Target, a bacterial STAS domain-containing protein: MKPIFECDGEVCHISGATTFSYLDGLSKDLLTHAGKQQDMKIDLKQVSDCDSAFVALLMACLQIKKKQNQTLSLFGCPKKVLEMIDVYGLAESGIQIG

Starting binder, a nanobody (VHH): QVQLQESGGGLVQAGGSLRLSCVASGRSISTDLMVWFRQAPGKERKFVAAIVDDFIMYAESVKGRFTISRDNAKNTVHLQMNSLKPEDTAVYYCHSLDLETGRHYWGKGTQVTVSS

Modelled complex:
């Protein structure tokens, strides 16, 4: 249930529950990755659960990538993640859904 | 050590306004991602508005009615809520994400009740 963040070349994968109580470690890993000078590509296919705190983390990553003139792309988004992205207007803020 | 304390909630009629404040102590929030969330009874905590640096974002349901702002001199974030609707009734939580450490901080929440 604890989330795992692992990168395989250009694409990084998140698995597990990205909910409120598990986010501190994941947040550090994602923010560290977002600081790199490269486009950020995240596969969410194996995310089992999420809440709005995860969406806030994605916004922080997006802001970092925008300052670097780079992109944040999400792949394999589960339905719950897509619903949150839609309801919160995040897609119109420049996050790319692939 | 680190505390976020919300204030400014209360009971208000539909169409009215409230201004929420979130004062941080124990660390500076000037470079943090600051977010307001809200949670209605029996529902998940939902995003309302966020501010980081000069980047500001709102949930679609509050655009044009709510304004987030930050006063770094007072280590405070505000949420100005205008044209309130009964659907805005919730506990409002202040949240801080430390971009250097990845640590999340939450306030205890302030109740907003909008009567029809």
């Amino acid at each position: 249930m604890k989330p795992i963040f692992e990168c395989d070349g250009e694409v990084c994968h998140i698995s597990g529950a990205t909910t409120f109580s598990y986010l501190d470690g994941l947040s550090k890993d994602l923010l560290t990755h977002a600081g790199k000078q490269q486009d950020m590509k995240i596969d969410l296919k194996q995310v089992s659960d999420c809440d709005s705190a995860f969406v806030a983390l994605l916004m922080a990553c997006l802001q970092i990538k925008k300052k670097q003139n780079q992109t944040l792309s999400l792949f394999g988004c589960p339905k719950k993640v897509l619903e949150m992205i839609d309801v919160y207007g995040l897609a119109e803020s420049g996050i790319q859904i692939g | 050590q680190v505390q976020l304390q919300e204030s400014g909630g209360g009971l208000v009629q539909a169409g009215g306004s409230l201004r929420l404040s979130c004062v941080a102590s124990g660390r500076s929030i000037s470079t943090d991602l600051m977010v307001w969330f809200r949670q209605a009874p029996g529902k998940e905590r939902k995003f309302v508005a966020a501010i980081v640096d000069d980047f500001i974002m709102y949930a679609e349901s509050v655009k044009g009615r709510f304004t987030i702002s930050r006063d770094n001199a007072k280590n405070t974030v505000h949420l100005q809520m205008n044209s309130l609707k009964p659907e805005d009734t919730a506990v409002y939580y202040c949240h801080s994400l430390d971009l250097e450490t990845g640590r999340h901080y939450w306030g205890k929440g302030t109740q907003v009740t909008v009567s029809s």

The site was a largely helical face of the target, where hydrophobic residues such as F20, L31, A56, M59, A60 and Y88 lay among polar ones such as D24, S27, K28, Q63 and K67. The binder met it with CDR1, CDR2, CDR3 and several framework residues. Numbering is sequential along each chain and follows no antibody scheme. All structures and binding effects were model predictions, and experiments might show otherwise. Each variant was made from, and compared with, the best design up to that point (the baseline).

## Variant 1: G102R/H104L

G102R/H104L was predicted to be unfavorable for binding. In CDR3, G102 had lain lightly against the target helix, and H104 had packed on target L23 and hydrogen-bonded to D24 and S27. No reliable pose emerged. Leucine cannot form side-chain hydrogen bonds, and arginine may have been crowded beside target K28.

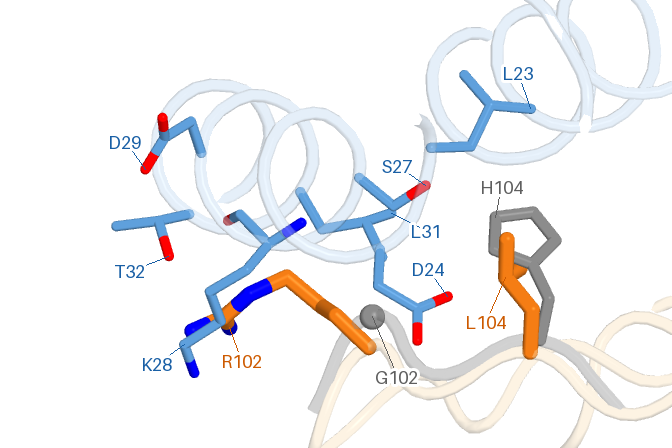
G102R/H104L laid onto the baseline pose near target D24, S27 and K28, with old side chains gray, new ones orange and target residues blue. Dashes in these pictures mark polar contacts in a single prediction; only those that persist from model to model count as bonds in the text.

## Variant 2: D98Y/E100Y

When D98Y/E100Y was introduced, predicted binding weakened. In CDR3, D98 had only grazed target L31, and E100 had made a backbone hydrogen bond to target K28. The variant could not be placed with confidence, and those sparse contacts did not explain why.

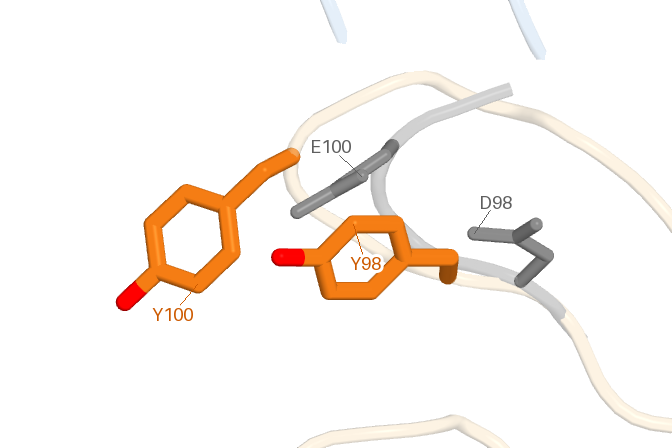
D98Y/E100Y, with no target residue close enough to be drawn.

## Variant 3: F55H/L97F

The F55H/L97F variant, set against the baseline, was a much weaker predicted binder. F55 in CDR2 had packed on target Q63, and L97 in CDR3 on target L31 and L57. The pose became uncertain, perhaps because a rigid ring fitted poorly at 97, although the more polar histidine may have contributed.

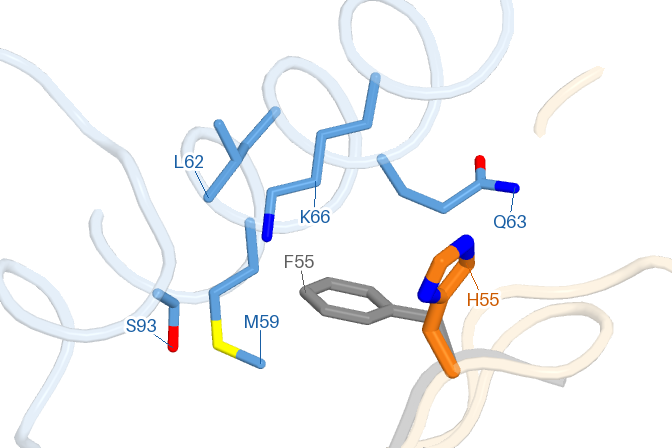
F55H laid onto the baseline pose near target M59, Q63 and S93.

## Variant 4: F55Q/L99I

For this binder, F55Q/L99I hindered predicted binding. Q55 kept the contact with target Q63, added M59 and hydrogen-bonded to S93, while I99 in CDR3 reached target I64 as well as L31. However, the pose shifted, and framework R45 lost its backbone hydrogen bond to target S52 and F47 its packing on target Y88. Local gains evidently did not ensure a better interface.

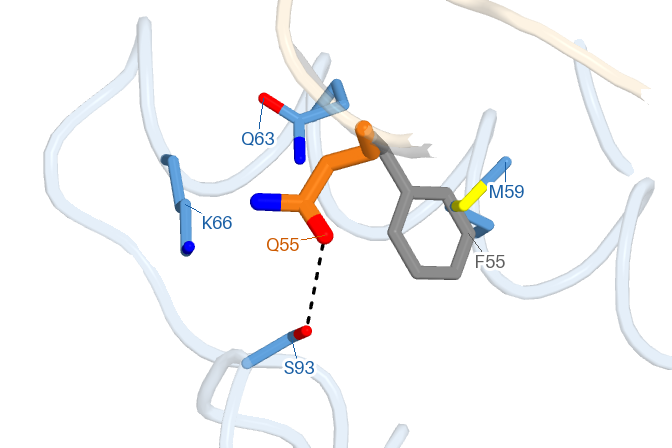
F55Q near target M59, Q63 and S93, with the old binder laid onto the new pose.

## Variant 5: L33I/Y58W

L33I/Y58W was predicted to be strongly unfavorable for binding. L33 in CDR1 had rested on target A56 and A60, whereas Y58 in CDR2 had scarcely met target Y88. No dependable complex was obtained. Branching near the backbone at 33, or added bulk at 58, could have disturbed the fit.

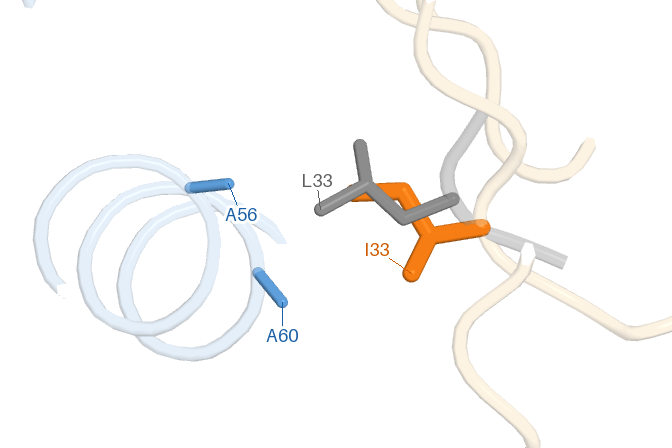
L33I beside target A56 and A60.

## Variant 6: D53R/F55I

With D53R/F55I introduced, binding was expected to weaken. D53 in CDR2 had formed a salt bridge with target K67, and F55 had packed on target Q63. The variant's placement was unresolved. Arginine facing a lysine plausibly turned attraction into repulsion, but its effect was not separated from that of F55I.

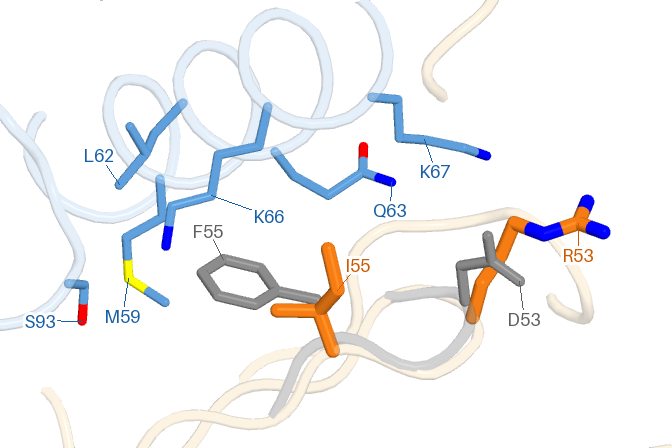
D53R/F55I laid onto the baseline pose near target Q63, K66 and K67.

## Variant 7: L97A/G102T

Relative to the baseline, L97A/G102T was a far weaker binder in the predictions. No trustworthy pose was found. Alanine was probably too short to replace the packing of L97 on target L31 and L57, and branched threonine may have fitted badly where G102 had skirted the helix.

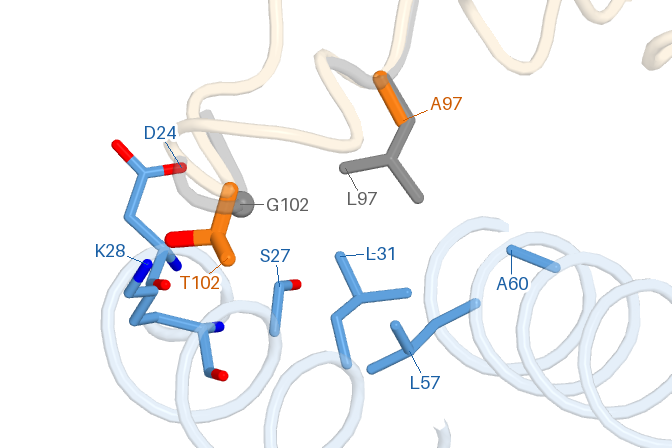
L97A/G102T laid onto the baseline pose near target K28, L31 and L57.

## Variant 8: G102A

G102A helped predicted binding and was carried forward. Where glycine had made only glancing contact, alanine packed on target K28 and L31, suggesting that a methyl group filled a small gap and perhaps steadied CDR3. The pose shifted, bringing binder F37 onto target F20, F47 onto S52 and M57 onto V55. The gain came despite loss of the R45 hydrogen bond and the D53 salt bridge.

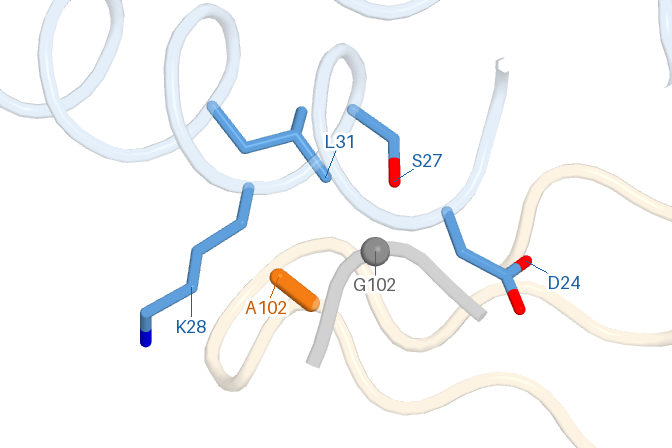
G102A beside target D24, S27, K28 and L31.

## Variant 9: L99Y/H104K

L99Y/H104K was highly unfavorable for modelled binding. In the new baseline, L99 had packed on target L31, A60 and I64, and H104 had hydrogen-bonded to target D24 and S27. The variant had no well-defined pose. Tyrosine may have overfilled the hydrophobic patch, and lysine may not have reproduced the geometry of histidine, despite the nearby acid.

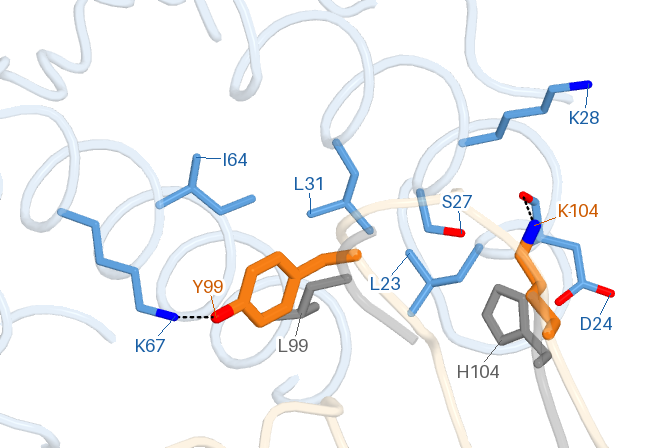
L99Y/H104K near target D24, S27, L31 and I64.

## Variant 10: L99V

When L99V was introduced, predicted binding stayed about the same, and the baseline was kept. Valine retained packing on target L31 and I64 but no longer reached A60. A somewhat shorter aliphatic side chain thus appeared sufficient here.

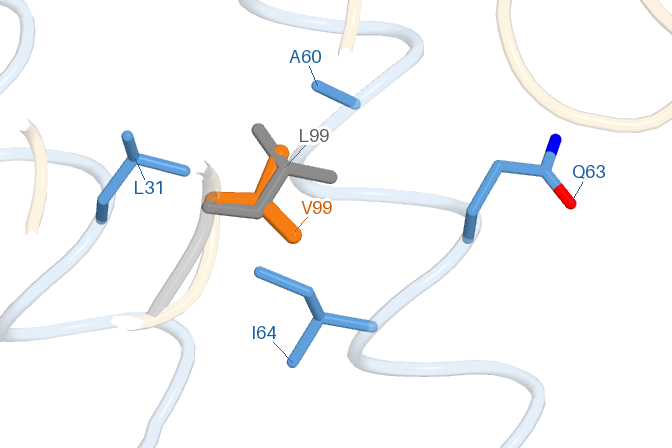
L99V near target L31, A60 and I64.

## Variant 11: D53F/F55W

The D53F/F55W variant was predicted to be equivalent to the baseline and was not adopted. D53 had packed on target Q63, and F53 added packing on K67. W55 kept target M59 and exchanged S93 for L90. This part of CDR2 apparently had room for large rings but drew no net benefit from the pair.

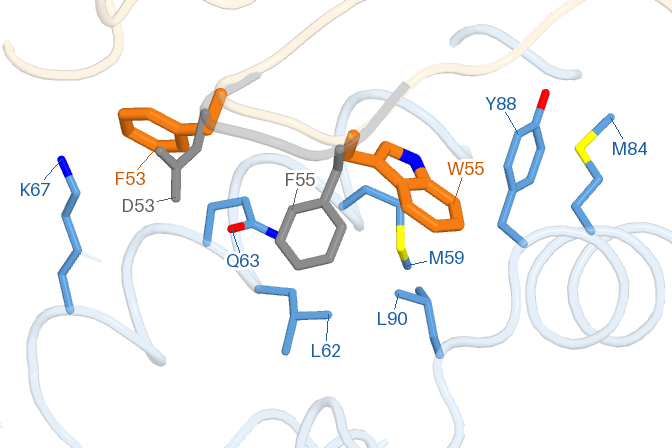
D53F/F55W near target M59, Q63, K67 and L90.

## Variant 12: A102F/H104Y

For this binder, A102F/H104Y severely hindered predicted binding. No convincing pose remained. Phenylalanine probably exceeded the space that A102 had occupied against target K28 and L31, and tyrosine may have been too long to keep the H104 hydrogen bonds to target D24 and S27.

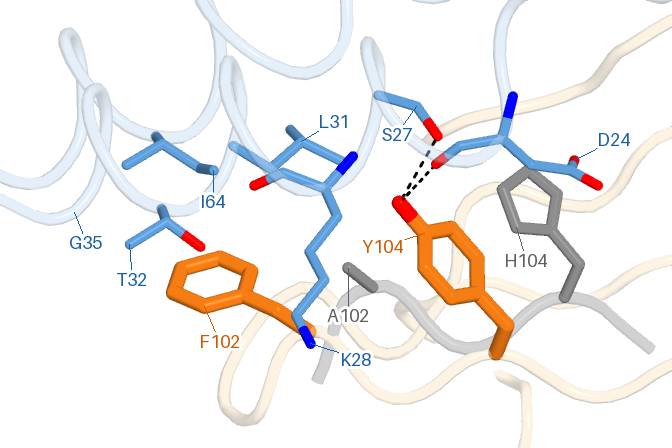
A102F/H104Y near target D24, S27, K28 and L31.

## Variant 13: F55M/Y58K

F55M/Y58K was favorable for predicted binding and became the baseline. M55 packed on target M59 and Q63, where F55 had met M59 and S93. K58 lost the backbone hydrogen bond that Y58 had made to target Y88. Elsewhere, binder D53 gained a hydrogen bond to target Q63, and binder K63 gained one to the backbone of target V87. Flexible methionine may have let CDR2 settle better, but neither mutation was tested alone.

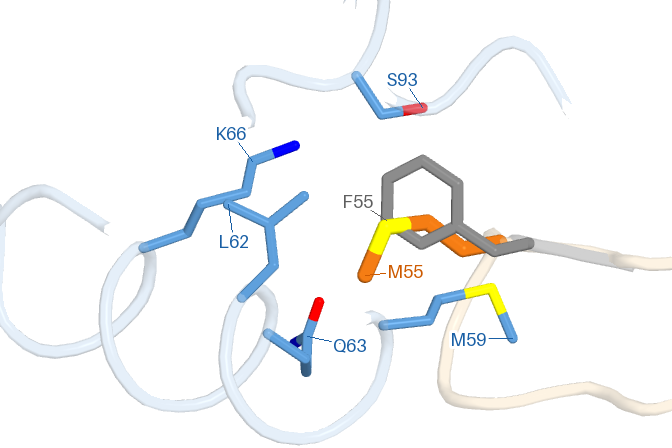
F55M near target M59, L62 and Q63.

## Variant 14: I51F/L97M

With I51F/L97M introduced, predicted binding improved, and both mutations were retained. L97 had packed on target L31, whereas M97 lay on A56 and A60, whose small side chains may suit an unbranched partner. F51 in CDR2 just brushed target M59, where I51 had made no steady contact. Binder L33 also gained target M59 and R45 regained its bond to target S52, although binder E44 came close to the like-charged target D51. The credit could not be divided between the mutations.

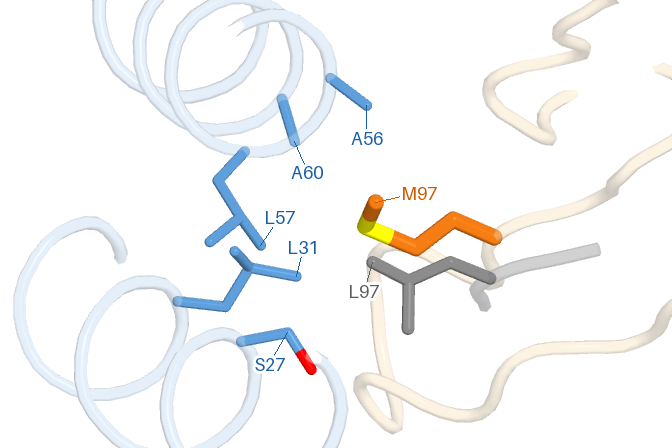
L97M near target L31, A56 and A60.

## Variant 15: L33F/M97L

Set against the baseline, L33F/M97L was an equivalent predicted binder and was not kept. F33 covered target A56, M59 and A60, as leucine had, while the restored L97 returned from target A56 and A60 to L31. Both positions seemed to allow alternative hydrophobic packing, though opposing effects may have cancelled.

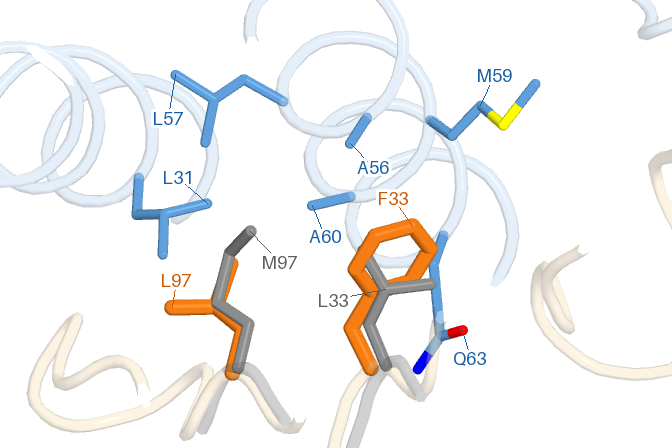
L33F/M97L near target L31, A56, M59 and A60.

## Variant 16: D53E/D98P

D53E/D98P hindered binding in the model. D53 had hydrogen-bonded to target Q63 and formed a salt bridge with K67, whereas E53 merely packed on Q63. P98, like D98, was peripheral to target L31. The binder's L33 contact with target M59 and R45 bond to target S52 were also lost. Preserving the charge did not preserve the polar contacts, and proline may additionally have constrained CDR3.

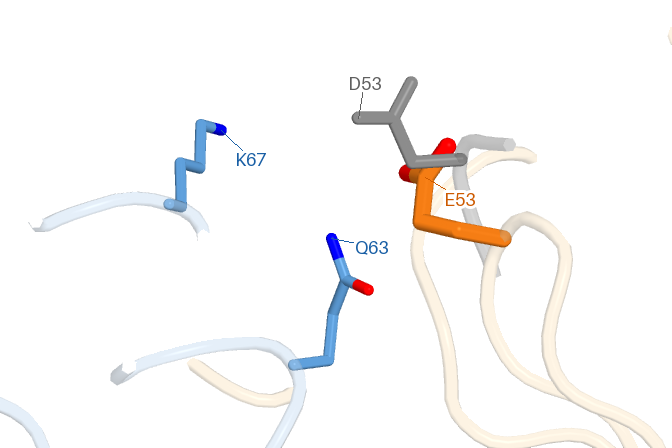
D53E beside target Q63 and K67.

## Variant 17: V52T

V52T was predicted to be neutral for binding, so valine stayed. Threonine kept this CDR2 position packed on target Q63 and added a hydrogen bond to it, as did binder D54. The new bonds may only have repaid the cost of removing water from polar groups.

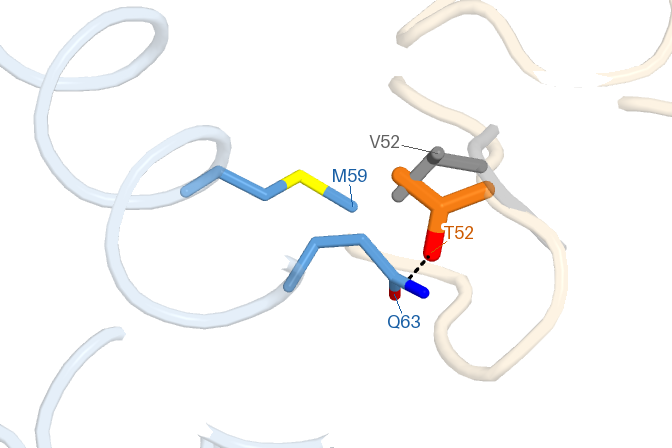
V52T beside target M59 and Q63.

## Variant 18: M55W/K58V

When M55W/K58V was introduced, predicted binding weakened sharply. M55 had packed on target M59, L62 and Q63, while W55 met M59 and S93. V58, like K58, hardly contacted target Y88. The pose shifted, breaking the binder's L33 contact with target M59 and R45 bond to target S52. Because tryptophan had been tolerated in variant 11, the loss probably depended on the surrounding sequence or on K58V.

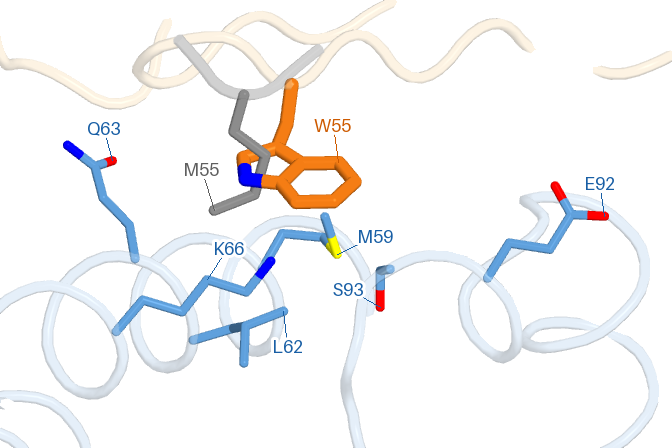
M55W near target M59, L62, Q63 and S93.

## Variant 19: V35I/L99A

The V35I/L99A variant was a far weaker predicted binder than the baseline, and its pose was indeterminate. V35 in CDR1 had been at the margin of target A56, and L99 had packed on target A60 and Q63. Alanine may have removed too much hydrophobic surface where valine had earlier sufficed, or isoleucine may have crowded position 35.

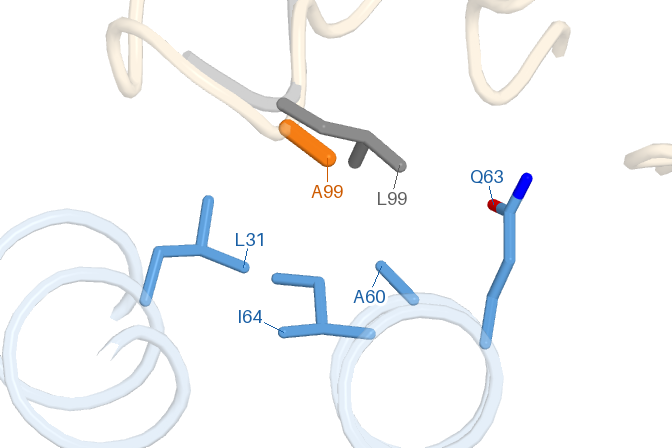
L99A near target L31, A60, Q63 and I64.

## Final design and target preferences

The best design was variant 14, which carried I51F/F55M/Y58K/L97M/G102A. It had a confidently modelled interface and was predicted to bind far better than the starting nanobody.

Final sequence: QVQLQESGGGLVQAGGSLRLSCVASGRSISTDLMVWFRQAPGKERKFVAAFVDDMIMKAESVKGRFTISRDNAKNTVHLQMNSLKPEDTAVYYCHSMDLETARHYWGKGTQVTVSS

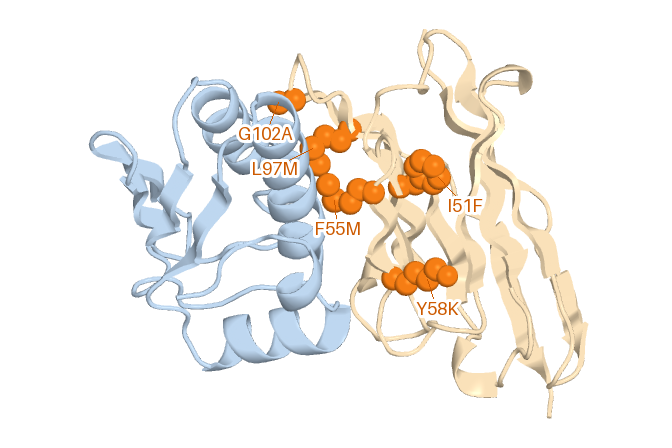
The final complex, with the target pale blue, the binder pale orange and side chains that differ from the start shown as orange spheres.

The predictions favored hydrophobic cover of target A56, M59 and A60, supplied by binder L33, A50, M55, M57, M97 and L99. Methionines at 55 and 97 each arrived in an improved pair, and valine could replace leucine at 99. The framework extended the interface, with F37, R45 and W106 on target F20 and F47 on target V55 and Y88.

Against target S27, K28 and L31, the predictions favored a small side chain at binder 102, where alanine gave the only gain traced to a single mutation. They also supported keeping H104, hydrogen-bonded to target S27. At the polar edge, binder D53, D54 and K63 formed salt bridges with target K67, K66 and E92, respectively, although an aromatic at 53 had been tolerated in one pair.

Changes to avoid, all inferred from paired mutations, were residues larger than alanine at 102, replacement of H104, alanine or an aromatic at 97 or 99, and arginine or glutamate at 53. Overall, the predictions favored closely sized hydrophobic side chains over added bulk or extra hydrogen bonds alone.